Interviewer: The target is an anti-sigma factor antagonist from Streptosporangiales, possibly just one domain of it: MLEESRTTLVVIDMSGVEFCDSTGMNVLLAALKRLRERDGTLELAAPRPAVRKILQVTGLDSVFTVHEAVPEKLLTSEPQ

The starting binder is a nanobody, numbered sequentially along its chain: EVQLVESGGGLVQAGGSLRLSCVASGITISGNLLAWYRQPPGNERDWVATILGDDAYYADSVKGRFTVSRDNAKNTLYLQMNSLEPEDTATYYCWDLQYAIWGQGTLVTVSS

Folding the sequences together gives this model.
């Protein structure tokens, strides 16, 4: 059986998130850390302005990769 | 009732060190996103450092000189400031994202 070498990428569509408190940020960071343990990563897409501001003022926009919109390629049903 | 109280500010010579404390009461800060900001005289409040879980993040201007940490047993956030320069002169504030509250600030003056 071939060894799996693909990097797992998870992109979270944040467009429905109105606000994100410390609990929400902790959940995202924990998920990122878990994926990195498996040579994967987690990225955020389409955060609303309030959430984007929180990421900017807290410096977490340097921790997460943030997309302005959900990339079209990531809207397919293919595994990532 | 619910408050954050900063302390540890004062006058220090350039090259010196200070440790600021932010004691929380009425809330538990464990697991919260906490941050330090500073407001230099006549200027806007600037982000300094953030702690979330076991991770800490810093503005480029303080990276390598400042360390943020948390003692959950004492419900206290710390900012260790080393190699202080006159440009670090500011009122320092702590902030808790979960409750959207600020402390009253502690003044740090760094003299040449």
């Amino acid at each position: 059986m071939l060894e799996e070498s693909r990097t797992t990428l998870v992109v979270i569509d944040m467009s429905g998130v109105e606000f994100c408190d410390s609990t929400g940020m902790n959940v995202l960071l924990a998920a990122l850390k878990r994926l990195r343990e498996r040579d994967g990563t987690l990225e955020l897409a389409a955060p609303r302005p309030a959430v984007r501001k929180i990421l900017q003022v807290t410096g977490l926009d340097s921790v997460f990769t943030v997309h302005e919109a959900v990339p079209e390629k990531l809207l397919t049903s293919e595994p990532q | 009732e619910v408050q954050l109280v900063e302390s540890g500010g004062g006058l220090v010579q350039a090259g010196g060190s200070l440790r600021l404390s932010c004691v929380a009461s009425g809330i538990t800060i464990s697991g919260n996103l906490l941050a330090w900001y500073r407001q230099p005289p006549g200027n806007e409040r600037d982000w300094v450092a953030t702690i979330l879980g076991d991770d800490a993040y810093y503005a480029d201007s303080v990276k390598g000189r400042f360390t943020v940490s948390r003692d959950n047993a004492k419900n206290t956030l710390y900012l260790q400031m080393n190699s202080l320069e006159p440009e670090d002169t500011a009122t320092y504030y702590c902030w808790d994202l979960q409750y959207a509250i600020w402390g009253q600030g502690t003044l740090v003056t760094v003299s040449s």

Designer: All the structures and effects here come from a structural model, so they are plausible predictions that no measurement has confirmed.

Interviewer: What happens when the binder takes G53A in CDR2, with L97E and Q98H in CDR3?

Designer: Predicted binding is weaker. The binder's Leu97 originally rests against the target's Asp21 and Ile54, while its Gln98 hydrogen-bonds to the target's Ser22. The mutant has no reliable placement, but a glutamate beside that aspartate could be repelled.

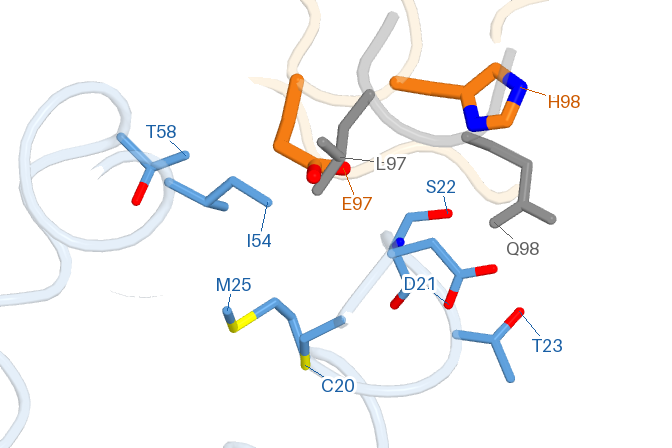
L97E and Q98H near the target's Asp21, Ser22 and Ile54, with old side chains gray, new ones orange and target residues blue. Each close-up shows one of several predicted models, with close polar atoms joined by dashes; the text goes by what most predictions agree on, which may be fewer bonds.

Interviewer: What about N32S in CDR1, with Y57F and Q98N?

Designer: These are predicted to strengthen binding, and this becomes the working design. The shorter Asn98 hydrogen-bonds to both the backbone and side chain of the target's Ser22. In CDR2, Phe57 keeps tyrosine's contacts with the target's Leu60 and Val63 and adds Leu29, a greasy patch that suits a ring without a hydroxyl. Position 32 only grazes the target either way. Any of the three could contribute.

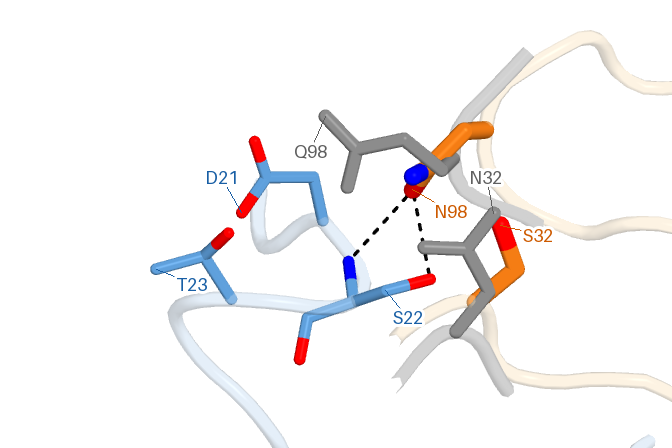
Q98N and N32S beside the target's Asp21, Ser22 and Thr23.

Interviewer: And G31N, D55S and N98Q on that background?

Designer: They are predicted to destabilize the complex severely. In the working design, the binder's Asp55 forms a salt bridge with the target's Lys33, and its Gly31 makes a backbone hydrogen bond to the target's Asn26. Serine cannot supply that charge, though the mutant's position is too uncertain to show what is lost.

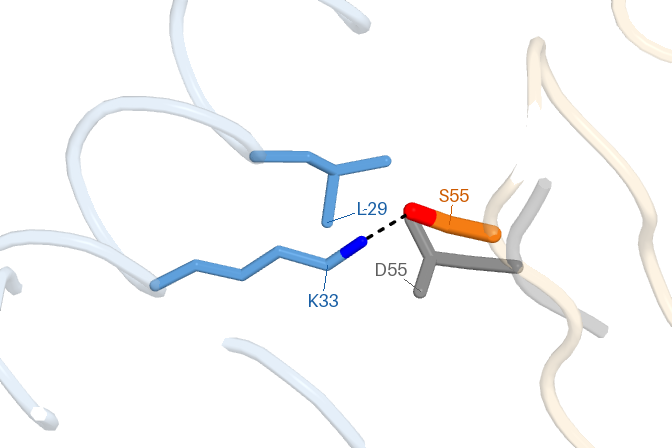
D55S with the target's Leu29 and Lys33.

Interviewer: How do L52Y, D55W and N98E fare?

Designer: Predicted binding is much weaker, with no dependable docking. The binder's Leu52 normally nestles against Met25, Asn26 and Leu29 on a target helix. Two large rings may crowd that surface, and tryptophan also gives up the charge facing the target's Lys33.

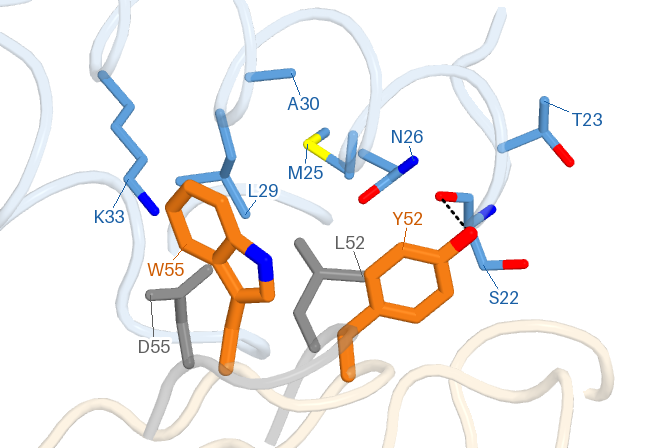
L52Y and D55W near the target's Met25, Asn26, Leu29 and Lys33.

Interviewer: What if only CDR1 changes, with G31Q and L33Y?

Designer: The pair is predicted to diminish binding greatly. Both original residues use their backbones for hydrogen bonds, Gly31 to the target's Asn26 and Leu33 to its Ser22. Larger side chains might prevent so close an approach, but the model offers no trustworthy arrangement to check.

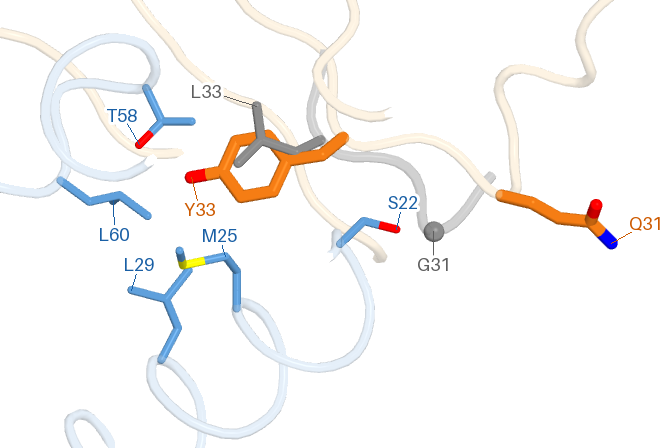
L33Y and G31Q with the target's Ser22, Met25 and Thr58.

Interviewer: What do D55E and L97Q do?

Designer: They are predicted to stabilize the complex, and both are carried forward. Glu55 preserves the salt bridge to the target's Lys33. Gln97 gives up leucine's contact with the target's Ile54 but stays against Asp21 and hydrogen-bonds to the backbone of Cys20 and Ser22. An uncharged amide plausibly suits these exposed backbone groups. The binder's Gly53 also gains a backbone hydrogen bond to the target's Asn26.

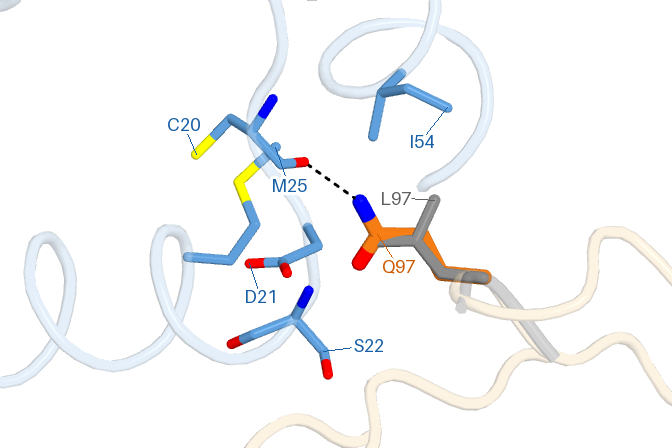
L97Q beside the target's Cys20, Asp21, Ser22 and Ile54.

Interviewer: Where do G53A, E55L and Q97L lead?

Designer: To far weaker predicted binding. Leu97 recovers the contact with the target's Ile54 but cannot make glutamine's hydrogen bonds. Leu55 still touches the target's Leu29 but loses the salt bridge, and Ala53 merely brushes its Asn26. Polar links vanish at all three positions, which probably explains the drop.

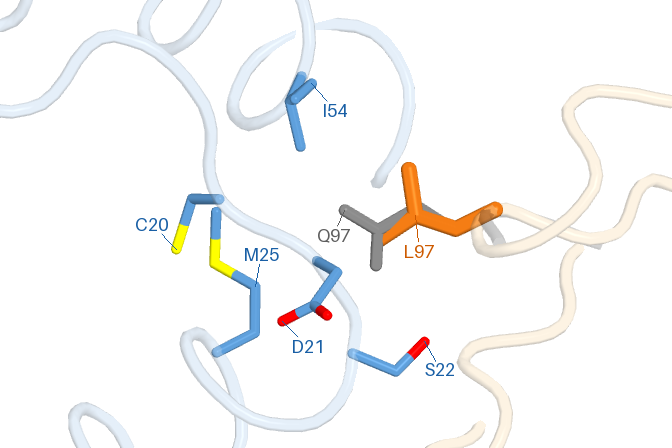
Q97L with the target's Cys20, Asp21, Ser22 and Ile54.

Interviewer: Suppose the mutations are E55N, Q97L and N98A.

Designer: That set is predicted to weaken binding sharply, and the binder finds no clear seat. It removes both CDR3 amides that bond to the target around Ser22, along with the charge paired with its Lys33, so it likely loosens two anchors together.

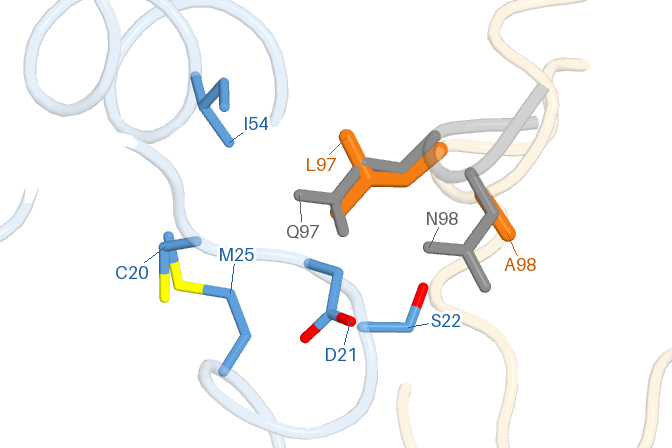
Q97L and N98A near the target's Cys20, Asp21 and Ser22.

Interviewer: How about G31R with T50D in CDR2?

Designer: Predicted binding is again much weaker. The binder's Thr50 lies against the target's Thr58 and hydrogen-bonds to its backbone. Burying a charge there could be costly, as could replacing glycine with bulky arginine. Without a credible modelled complex, both remain guesses.

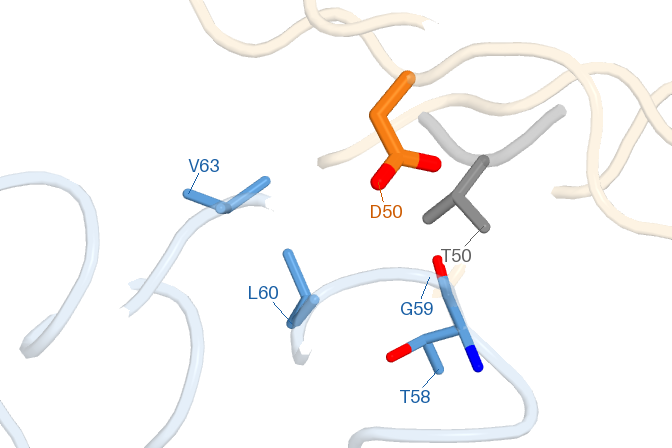
T50D with the target's Thr58, Gly59 and Leu60.

Interviewer: What comes of S32L, F57W and N98V?

Designer: They are predicted to diminish binding. Trp57 keeps phenylalanine's contacts and adds hydrogen bonds to the backbone of the target's Thr58 and Gly59. However, Leu32 and Val98 make no lasting contact, and the binder's Gly31 and Gly53 both lose their bonds to the target's Asn26. The local gain seems outweighed by these losses.

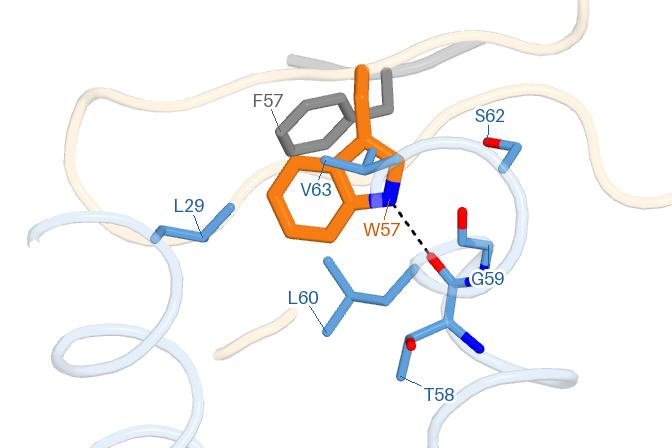
F57W among the target's Leu29, Thr58, Gly59, Leu60 and Val63.

Interviewer: And F57V together with N98K?

Designer: These are predicted to destabilize the complex greatly. The binder's smaller Val57 reaches only the target's Val63, giving up Leu29 and Leu60. Lys98 fails to replace asparagine's bonds to the target's Ser22, and the binder's Gly53 loses its hydrogen bond too. Either mutation could be responsible.

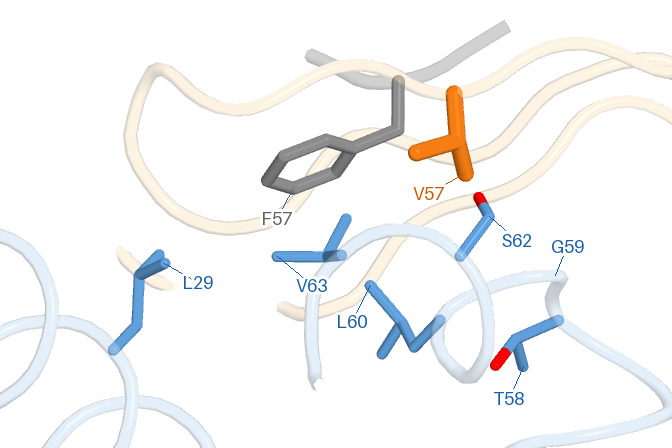
F57V near the target's Leu29, Leu60 and Val63.

Interviewer: What about combining G53A, E55L and F57V?

Designer: Together they are predicted to boost binding, giving a new working design. Ala53 loses glycine's hydrogen bond, and the binder's Val57 again touches only the target's Val63. But Leu55 now spans the target's Leu29 and Val63, and the binder's unchanged Asp54 takes over the salt bridge to Lys33. Perhaps removing the ring makes room for leucine on the hydrophobic patch.

Each of these mutations appeared earlier in designs with weaker predicted binding. This time, both Gln97 and Asn98 remain, which may also matter.

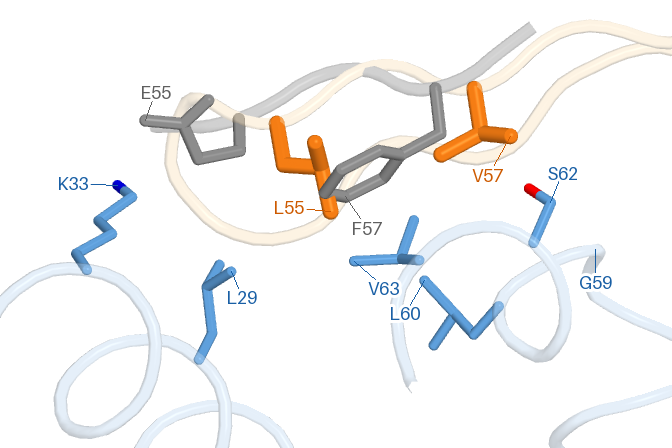
F57V and E55L with the target's Leu29, Lys33 and Val63.

Interviewer: How does that design respond to G31S and L55D?

Designer: Its predicted binding becomes far weaker. Ser31 keeps the backbone bond to the target's Asn26, so its contacts reveal no fault. Asp55 pairs with the target's Lys33, but the binder's Asp54 loses that pairing, and leucine's contact with the target's Val63 disappears. Aspartate served here alongside an aromatic residue at 57, but with valine there it may leave the patch poorly covered.

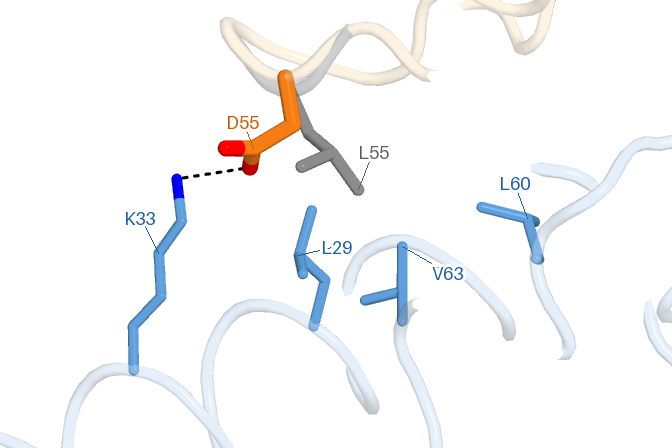
L55D with the target's Leu29, Lys33 and Val63.

Interviewer: What is the effect of L33F, A53I and D54Q?

Designer: They are predicted to weaken binding severely, leaving the binder's orientation unresolved. Gln54 removes the charge that pairs with the target's Lys33. Phenylalanine may also be too large where the binder's Leu33 meets the target's Thr58, and isoleucine adds bulk near its Asn26.

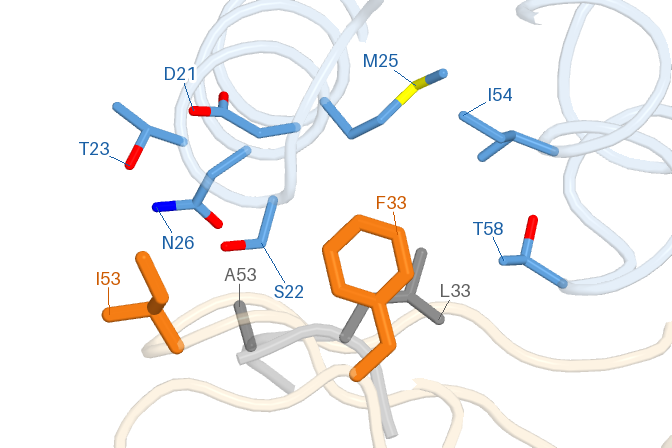
L33F and A53I near the target's Ser22, Asn26 and Thr58.

Interviewer: And L55Y with W95R and N98E in CDR3?

Designer: The prediction is a large loss of binding strength, with no convincing fit. The binder's Trp95 lies against the target's Thr58, and arginine would swap that broad ring for a flexible, charged chain. Glu98 would bring a negative charge near the target's Asp21, while tyrosine may not fit leucine's place.

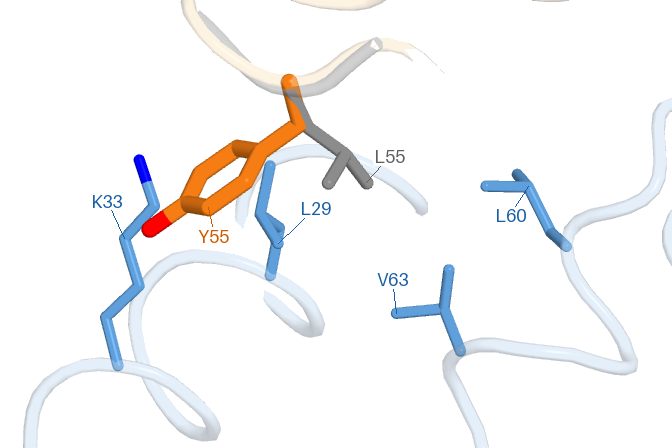
L55Y laid onto the earlier design's pose, with the target's Leu29, Lys33 and Val63.

Interviewer: What happens with G31L, L52N and N98Q?

Designer: The complex is predicted to be strongly destabilized. No firm placement emerges, but polar Asn52 seems a poor substitute for leucine against the target's Met25 and Leu29. The other mutations enlarge residues that hydrogen-bond to the target's Asn26 and Ser22.

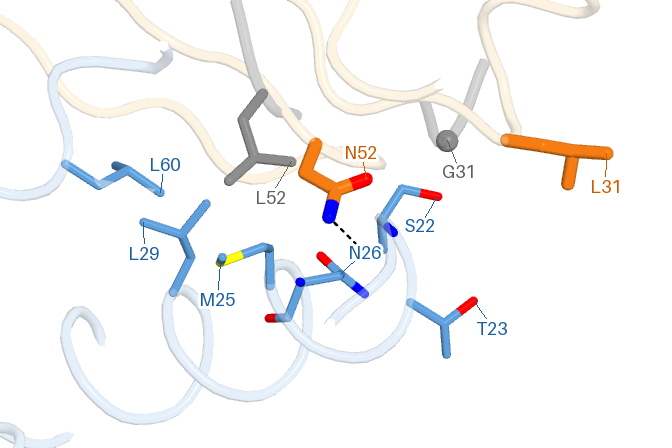
L52N and G31L near the target's Met25, Asn26 and Leu29.

Interviewer: How do L33I, D54L and L55Y compare?

Designer: They are predicted to diminish binding steeply, and the new contacts cannot be trusted. Leu54 cannot form the salt bridge to the target's Lys33. Isoleucine branches closer to the backbone than leucine, so it might disturb the binder's hydrogen bond to the target's Ser22, though its own effect is not isolated.

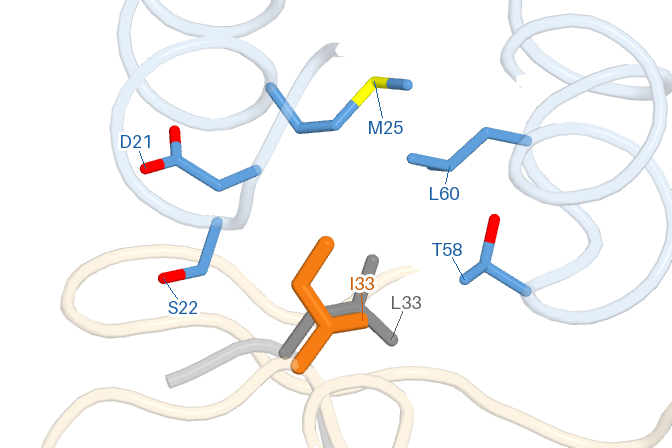
L33I with the target's Ser22, Met25 and Thr58.

Interviewer: What about L52P, L55K and N98Q?

Designer: Predicted binding is far weaker. Pro52 retains the target's Leu29 but loses Met25 and Asn26. Lys55 trades hydrophobic contacts for a positive charge close to the target's Lys33. Gln98 no longer holds the target's Ser22, and the binder's Gly31 loses its hydrogen bond. New contacts from the binder's Tyr37 and Trp95 apparently cannot compensate.

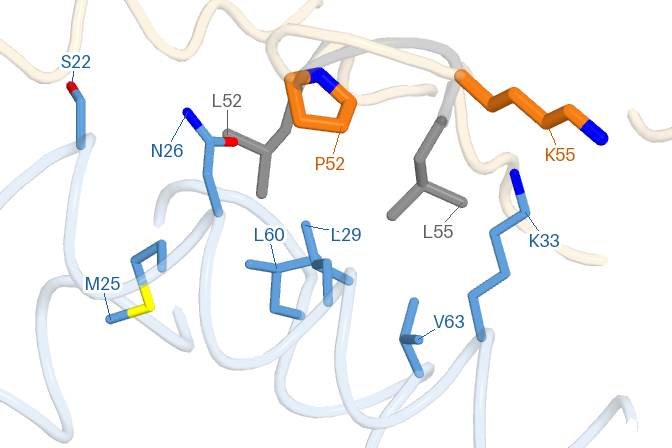
L52P and L55K with the target's Met25, Asn26, Leu29 and Lys33.

Interviewer: And G31E, D54R and L55N?

Designer: These are predicted to weaken binding greatly, without a well-defined complex. Arg54 reverses the charge facing the target's Lys33, likely turning attraction into repulsion. Asn55 offers a polar group to the target's hydrophobic Leu29 and Val63, and Glu31 adds bulk and charge near its Asn26.

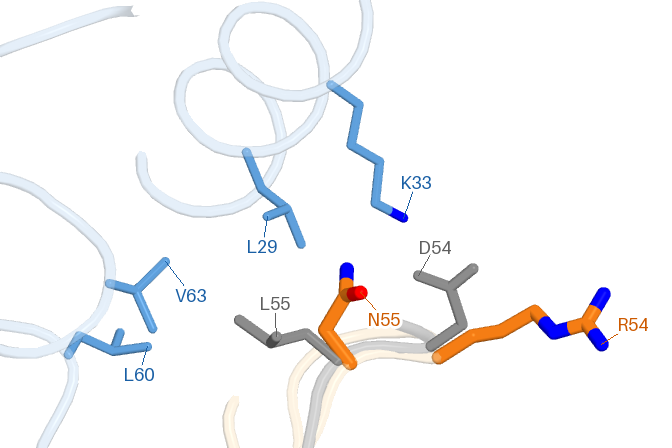
L55N and D54R laid onto the earlier design's pose, with the target's Leu29, Lys33 and Val63.

Interviewer: Which design comes out best overall?

Designer: The one carrying N32S, G53A, D55L, Y57V, L97Q and Q98N relative to the start. Its predicted binding is far stronger than the starting nanobody's, although the modelled interface is only moderately certain.

Its sequence is: EVQLVESGGGLVQAGGSLRLSCVASGITISGSLLAWYRQPPGNERDWVATILADLAVYADSVKGRFTVSRDNAKNTLYLQMNSLEPEDTATYYCWDQNYAIWGQGTLVTVSS

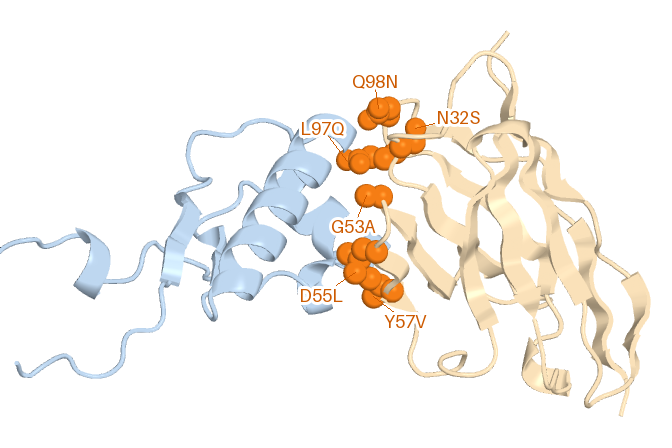
The whole final complex, with the target pale blue, the binder pale orange and side chains that differ from the start as orange spheres.

Interviewer: So what does this target want from a binder?

Designer: The predictions favor uncharged amides, Gln97 and Asn98, bonding to the target's Cys20 to Ser22 stretch. They favor moderately sized hydrophobic residues, Leu52, Leu55 and Val57, across the target's Met25, Leu29 and Val63, with an acid at binder position 54 or 55 for its Lys33. The binder's Gly31 and Leu33 supply backbone hydrogen bonds to the target's Asn26 and Ser22, while its Tyr37, Trp47, Thr50 and Trp95 hold the target's Val57 to Gly59 region.

They disfavor positive charge facing the target's Lys33, acids near its Asp21, replacing the binder's Gly31, and rings at binder positions 33 and 52. Because the mutations come in groups, these preferences are inferences, and a residue's value can depend on its neighbors.